The target is an HdeA/HdeB family protein from Alphaproteobacteria.

Target sequence: MMLKNSIKSTACAALFVLPTFAVADDSAEQLVQDALPVMHYTCASIAEEADGDEEFVVAVVGKMTALSLYNRQINIEDHAATDEEKAQLREAFIAALSEGCAADKNALLGGVVDNAVKSTLGL

Starting minibinder: MSEEELSYKKLTERTKILYKILIPLMEKEGLKEEAKILKEIVEENNLGKFLYYVKTLMKDKELMDKKPKVKQYYDVMMDIIKEEN

Here is the predicted structure of the unmutated complex.
């Protein structure tokens, strides 16, 4: 299963749900606790573990994205205010994530996610 | 600035978050003694000692070839730390 297909079908909604959910509790400790169980996955191993479960992949990517945004002190609303801007950012992020995993399936997924955050938000 | 000139410089909040992931990843990958040493250094709140130990560990090519996930996360951590500074 290619990570790209799972991301395109589900990830768009998940990427912009994270700020709403996290606003109630912005604890750095919670972000770490959410990431710890999934931080060992590579692009290949998340695909194997998910075995077609797209919701699982989206959830894992969402946790890694939230942690990366926090670590880099990025407020995603500062980079995409309109629905059109959000859609464009989402497409760019999904593309960067898919390209990173296609280039090296053994790459640590959290690292690929962090690079996608960095490249799409201009850091 | 006084933080920069002192060898006891405290770990920044971002560095603290980063090692909270690195140390458990090291444990999962079989670097348990190394993770224990890093935990002790973090409790000392000593950035110089933390960076010295981790850099020394990452120079062990034989070990790092066996633990690529740890190396990859270290590279991410250092990129974030460079941007903070």
């Amino acid at each position: 299963m290619m990570l790209k297909n799972s991301i395109k079908s589900t990830a768009c909604a998940a990427l912009f749900v994270l700020p709403t959910f996290a606003v109630a509790d912005d604890s750095a400790e919670q972000l770490v606790q959410d990431a710890l169980p999934v931080m060992h996955y590579t692009c290949a191993s998340i695909a194997e573990e998910a075995d077609g479960d797209e919701e699982f992949v989206v959830a894992v990517v969402g946790k890694m994205t939230a942690l990366s945004l926090y670590n880099r002190q990025i407020n995603i609303e500062d980079h995409a205010a309109t629905d059109e801007e959000k859609a464009q950012l989402r497409e760019a992020f999904i593309a960067a994530l898919s390209e990173g995993c296609a280039a090296d399936k053994n790459a640590l997924l959290g690292g690929v996610v962090d690079n996608a955050v960095k490249s799409t938000l201009g850091l | 600035m006084s933080e920069e000139e002192l060898s006891y410089k405290k770990l920044t909040e971002r560095t603290k978050i980063l090692y909270k992931i690195l140390i458990p990843l090291m444990e999962k990958e079989g670097l348990k003694e190394e993770a224990k040493i890093l935990k002790e250094i973090v409790e000392e709140n000593n950035l110089g000692k933390f960076l010295y130990y981790v850099k020394t560990l990452m120079k062990d090519k034989e070990l790092m070839d066996k633990k690529p996930k740890v190396k990859q996360y270290y590279d991410v951590m250092m990129d974030i730390i460079k941007e903070e500074n």

Every structure and binding outcome here comes from prediction, and nothing has been measured.

Should we prioritize P24Y, in the binder's second helix, when choosing which binders to make?

Result: Yes, predicted binding rises sharply. Tyrosine rests against target L36, as proline does, while binder R14 and L18 gain contacts around target Y70, N71 and Q73. Proline disrupts a helix's backbone hydrogen bonds, so removing it may help this helix sit better. We keep P24Y.

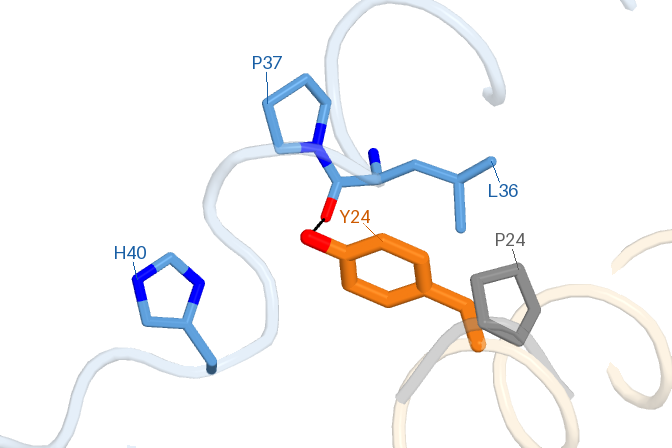
P24Y, with the old side chain in gray, the new one in orange, and target L36, P37 and H40 in blue. Each close-up shows one of several predicted models, with close polar atoms joined by dashes; the text follows the consensus of the predictions, so the two can differ.

Is there any binding penalty from I17Q, in the same helix?

Result: Yes, a large one is predicted. Isoleucine touches target A28, V32 and Y70, whereas glutamine keeps only V32. A polar amide is probably a poor partner for this mostly nonpolar patch, so I17 stays.

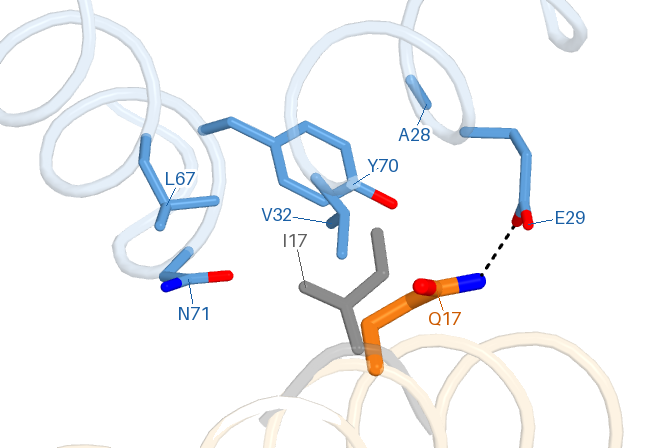
I17Q beside target A28, V32 and Y70.

What is L25V, also in helix 2, likely to do to binding?

Result: It is expected to diminish it greatly. Leucine lies against target H40, while valine meets target L108 instead, and binder K69 loses its hydrogen bond to the H40 backbone. Valine is shorter and less suited to a helix, and either trait could matter. We retain leucine.

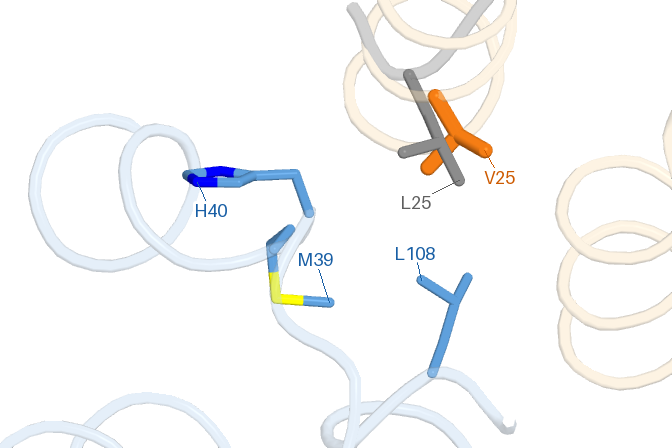
L25V with target M39, H40 and L108.

Does Q72W, in helix 6, undermine what the best design so far does well?

Result: Yes, severely, according to the prediction. Glutamine rests on target L108 and hydrogen-bonds to its backbone, but the mutant cannot be placed reliably on the target. A bulky indole may be unable to reproduce that close polar fit, and we set it aside.

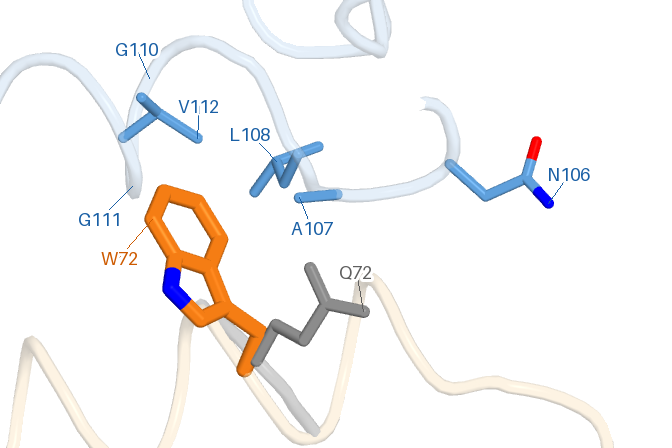
Q72W laid onto the earlier design's pose, near target N106, A107 and L108.

Would you expect M64I, in the binder's fifth helix, to loosen its hold on the target?

Result: No, the modelled hold tightens. Neither side chain has a steady contact with the target, yet binder Y24 now reaches target P37 and M39 and hydrogen-bonds to the P37 backbone. The effect is presumably indirect, perhaps through the binder's own packing. M64I joins P24Y in the best design so far.

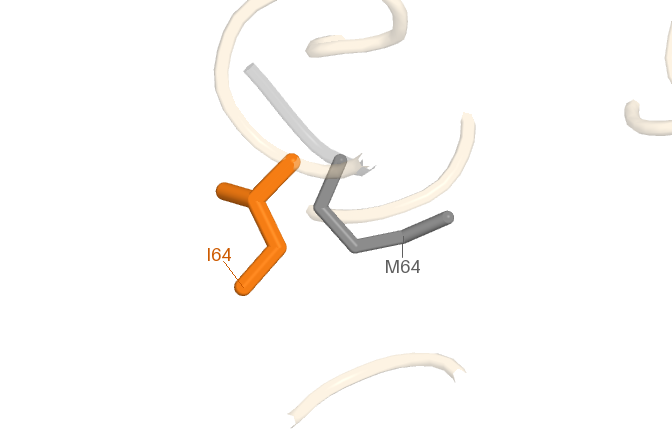
M64I in the binder, with no target residue near enough to draw.

How does Q72W compare with the best design so far, now that M64I is present?

Result: It is predicted to underperform by a wide margin. Once more, replacing the glutamine that bonds to the backbone of target L108 leaves no trustworthy arrangement of the complex. The change in helix 5 does not rescue tryptophan, and Q72 stays.

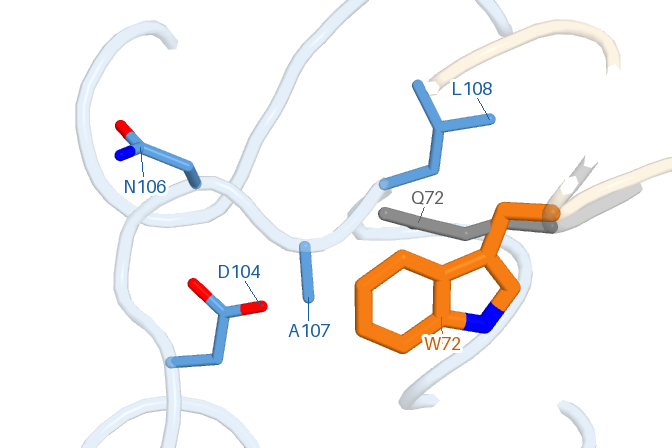
Q72W near target D104, N106, A107 and L108.

Does Y24K, back in helix 2, deserve priority among the binders we might make?

Result: No, computed binding falls steeply. By now tyrosine lies across target L36, P37, M39 and H40, with hydrogen bonds to H40 and the P37 backbone. With lysine, the binder's placement becomes uncertain. A flexible, charged chain seems a poor substitute for the broad ring, so we keep tyrosine.

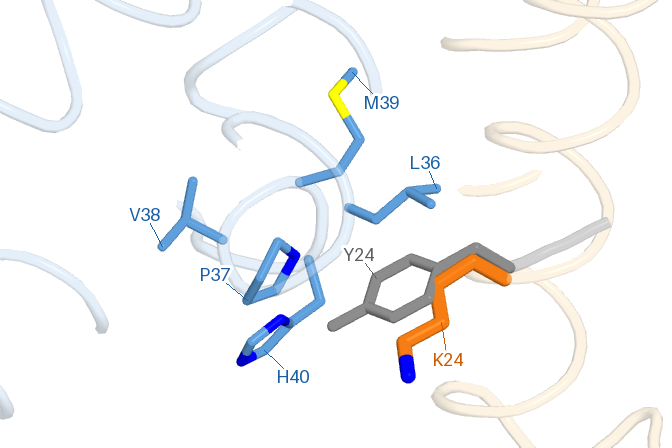
Y24K beside the target stretch from L36 to H40.

Does K28Y, further along helix 2, carry a binding penalty?

Result: None is predicted, and no bonus either. Lysine and tyrosine both lean on target H40, which suggests that this contact needs neither a charge nor a ring in particular. With nothing gained, K28 remains.

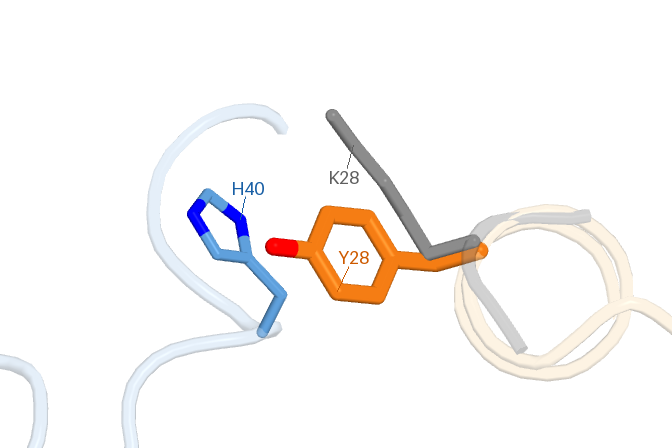
K28Y next to target H40.

What would D79Q, in helix 6, probably do to binding?

Result: It is predicted to weaken it greatly. Aspartate forms salt bridges with target R72 and K118, whereas neutral glutamine only grazes K118. Binder E83 picks up a bridge to K118, but that apparently cannot make up for the missing charge. D79 stays.

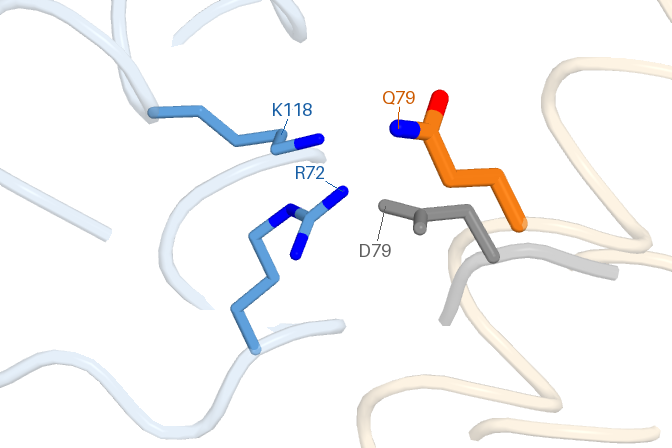
D79Q with target R72 and K118.

Does E13W, in helix 2, undercut the strengths of the best design so far?

Result: Yes, predicted binding declines. Glutamate hardly reaches target Y70, while tryptophan settles against target D25 and A28. The contacts do not explain the decline, but they show that touching more of the target need not help. We retain E13.

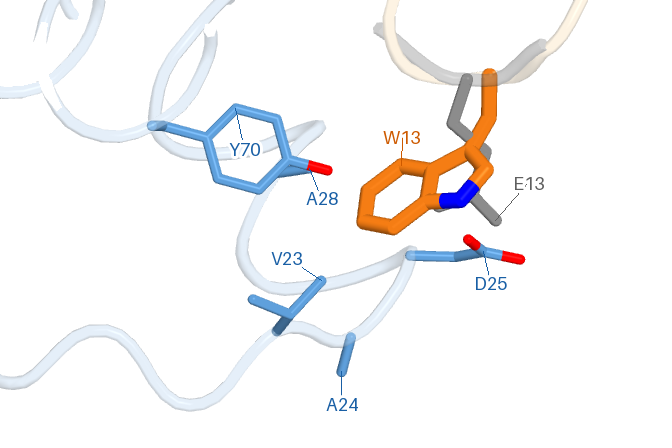
E13W near target D25, A28 and Y70.

Would you expect I21W, in helix 2, to loosen the binder's grip?

Result: Yes, the predicted grip is far looser. Isoleucine nestles among target L36, M39 and L67, all hydrophobic, and the mutant finds no convincing position on the target. Tryptophan is hydrophobic too, so size or shape is the likely trouble. We leave it behind.

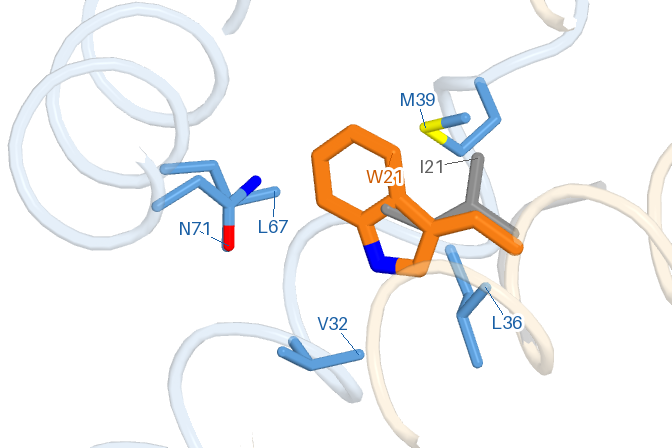
I21W among target L36, M39 and L67.

How does I21R measure up against the best design so far?

Result: It is expected to fall far short. Again the complex cannot be modelled with confidence. Arginine would bring a long, charged chain to where isoleucine meets target L36, M39 and L67. Together, these two mutants suggest a need for something compact and nonpolar, and I21 stays.

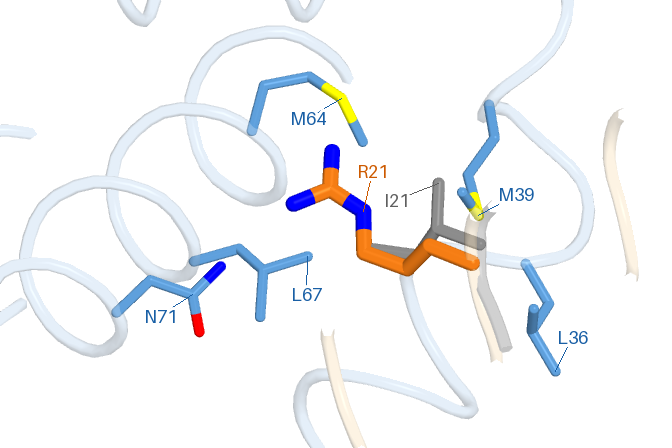
I21R with target L36, M39, L67 and N71.

Should Y24V go near the front of the queue for making?

Result: No, predicted binding drops a long way. Valine still touches target L36 and M39, but it gives up tyrosine's packing and hydrogen bonds with target P37 and H40. Hydrophobicity alone appears insufficient at this spot in helix 2, so tyrosine remains.

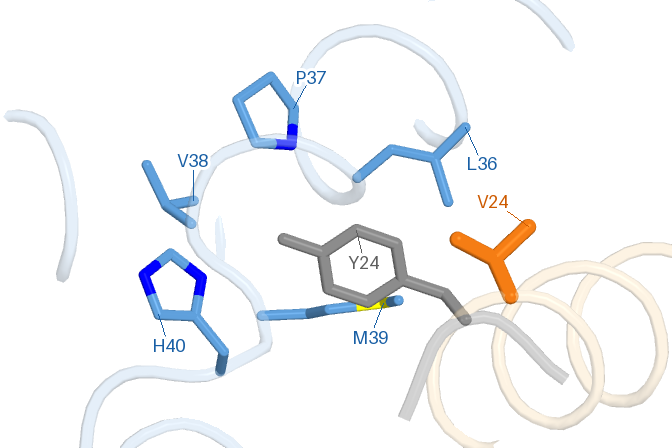
Y24V beside target L36, P37, M39 and H40.

Is there a cost in binding from I80F, in helix 6?

Result: Yes, the computed cost is heavy. Both side chains press against target N71 and R72, but helix 2 loses contacts: binder R14's hydrogen bond to target Q73, binder I21's packing with target L67, and binder Y24's with target M39. The larger ring may shift how the whole binder sits. We keep I80.

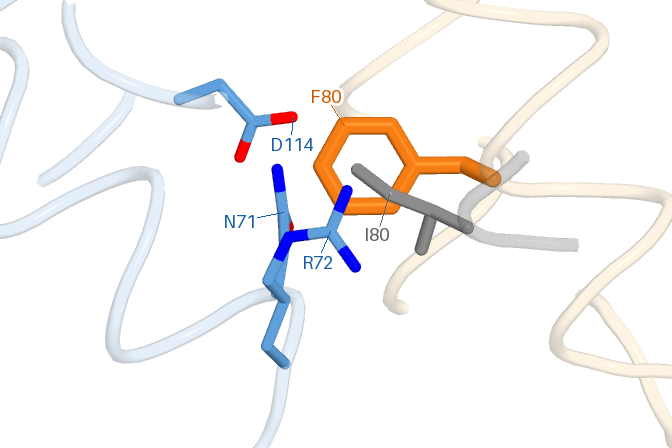
I80F near target N71, R72 and D114.

How is K20N, in helix 2, likely to affect binding?

Result: Binding is expected to diminish sharply. Lysine makes a salt bridge with target E29, while asparagine merely brushes target L36. The shorter, neutral side chain probably lacks both the reach and the charge for that pairing, so K20 stays.

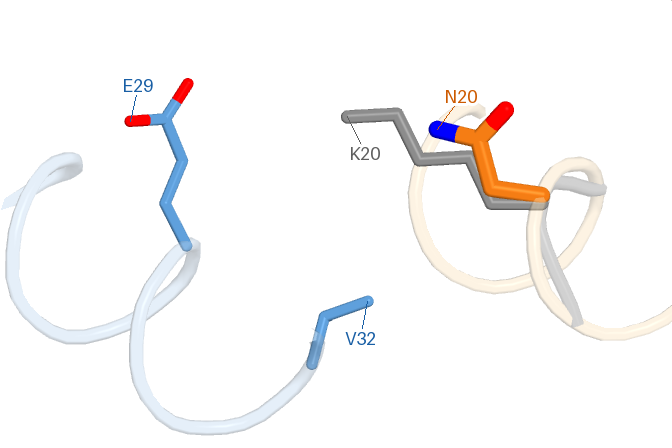
K20N with target E29 and V32.

Does I17W erode what the best design so far achieves against the target?

Result: Yes, the predicted loss is large. Tryptophan keeps isoleucine's contacts with target V32 and Y70, adds target A28 and E29, and hydrogen-bonds to Y70. However, binder R14 stops packing against target N71, as does binder Y24 against target H40, and binder D79 comes near the like charge of target D114. Making room for the ring may disturb the wider interface. We retain isoleucine.

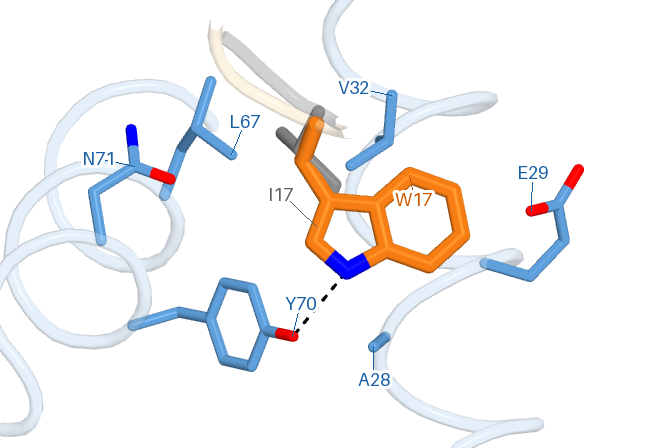
I17W among target A28, E29, V32 and Y70.

Would you expect V76Q, in helix 6, to slacken the binder's hold?

Result: Yes, the modelled hold weakens. Either residue lies against target D114, but in the mutant binder K69 loses its bond to the backbone of target H40, and binder Y73 parts from target L108. The longer side chain may nudge the helix out of place. V76 remains.

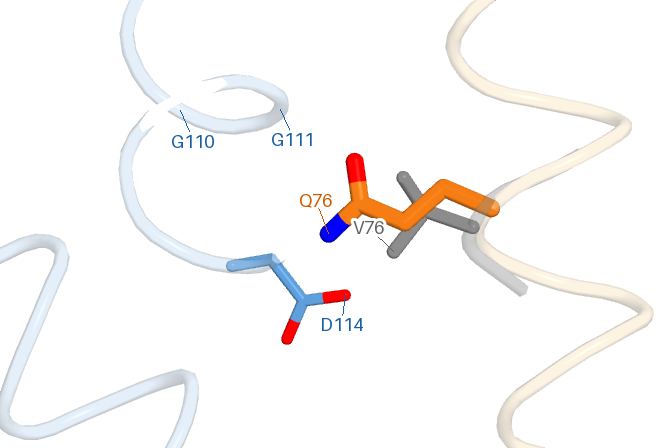
V76Q beside target G110, G111 and D114.

How does F50A, in helix 4, fare against the best design so far?

Result: It is predicted to outperform it. Neither phenylalanine nor alanine makes a lasting contact with the target, and no contacts change elsewhere, so the interface offers no explanation. We carry F50A forward with P24Y and M64I.

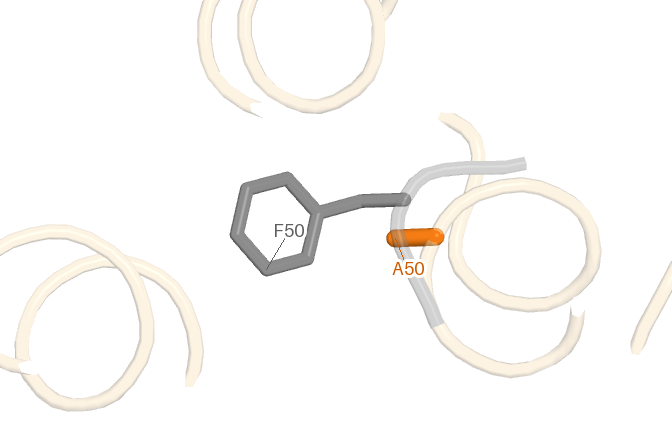
F50A, with no target residue close enough to show.

Should we prioritize Y24P, which restores the starting residue in helix 2?

Result: No, predicted binding falls. Proline keeps only target L36, giving up target P37, M39 and H40, and binder L25 loses touch with target L108. Tyrosine's reach and its better fit to a helix probably still matter, so it stays.

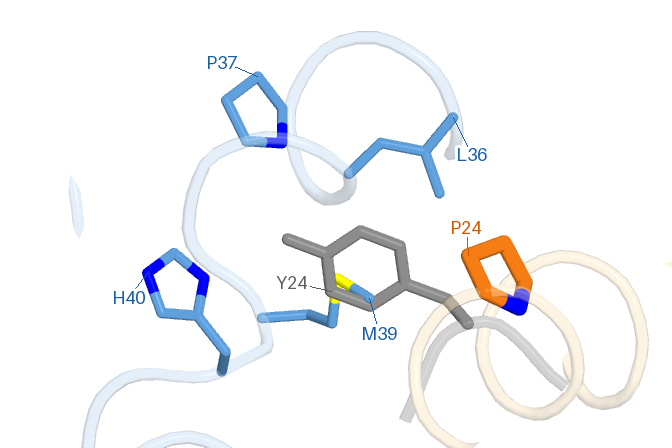
Y24P with target L36, P37, M39 and H40.

The best design overall carries P24Y, F50A and M64I, and is predicted to bind far better than the starting design, with a confidently modelled interface.

Final sequence: MSEEELSYKKLTERTKILYKILIYLMEKEGLKEEAKILKEIVEENNLGKALYYVKTLMKDKELIDKKPKVKQYYDVMMDIIKEEN

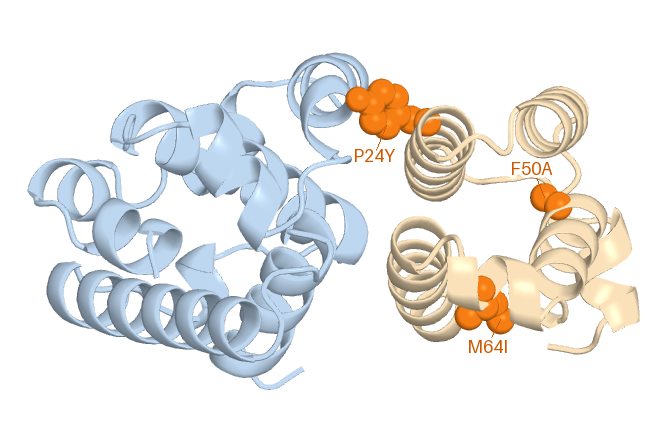
The final complex, with the target in pale blue, the binder in pale orange, and the side chains from P24Y, F50A and M64I as orange spheres.

So what does this target want from a binder? Along helix 2, the predictions favor compact hydrophobic side chains: I17 against target V32 and Y70, and I21 among target L36, M39 and L67. They favor tyrosine at binder position 24, where it can both pack and hydrogen-bond along target L36 to H40, and leucine over valine at position 25, beside target H40 and L108. Lysine is preferred to asparagine at binder position 20, although its bridge to target E29 is not among the final contacts. Position 28 accepts lysine or tyrosine.

Along helix 6, the predictions favor Q72 bonding to the backbone of target L108, the modestly sized V76 against target D114, I80 against target N71 and R72, and the negative charge of D79 paired with target R72 and K118. Binder R14, L18, K69, Y73 and E83 also form part of the interface, though no mutant tests them.

The predictions argue against tryptophan at binder positions 13, 17, 21 and 72, phenylalanine at 80, glutamine at 17, 76 and 79, arginine at 21, and proline, valine or lysine at 24. Away from the interface they favor binder A50 and I64, so positions with no steady target contact are worth exploring too.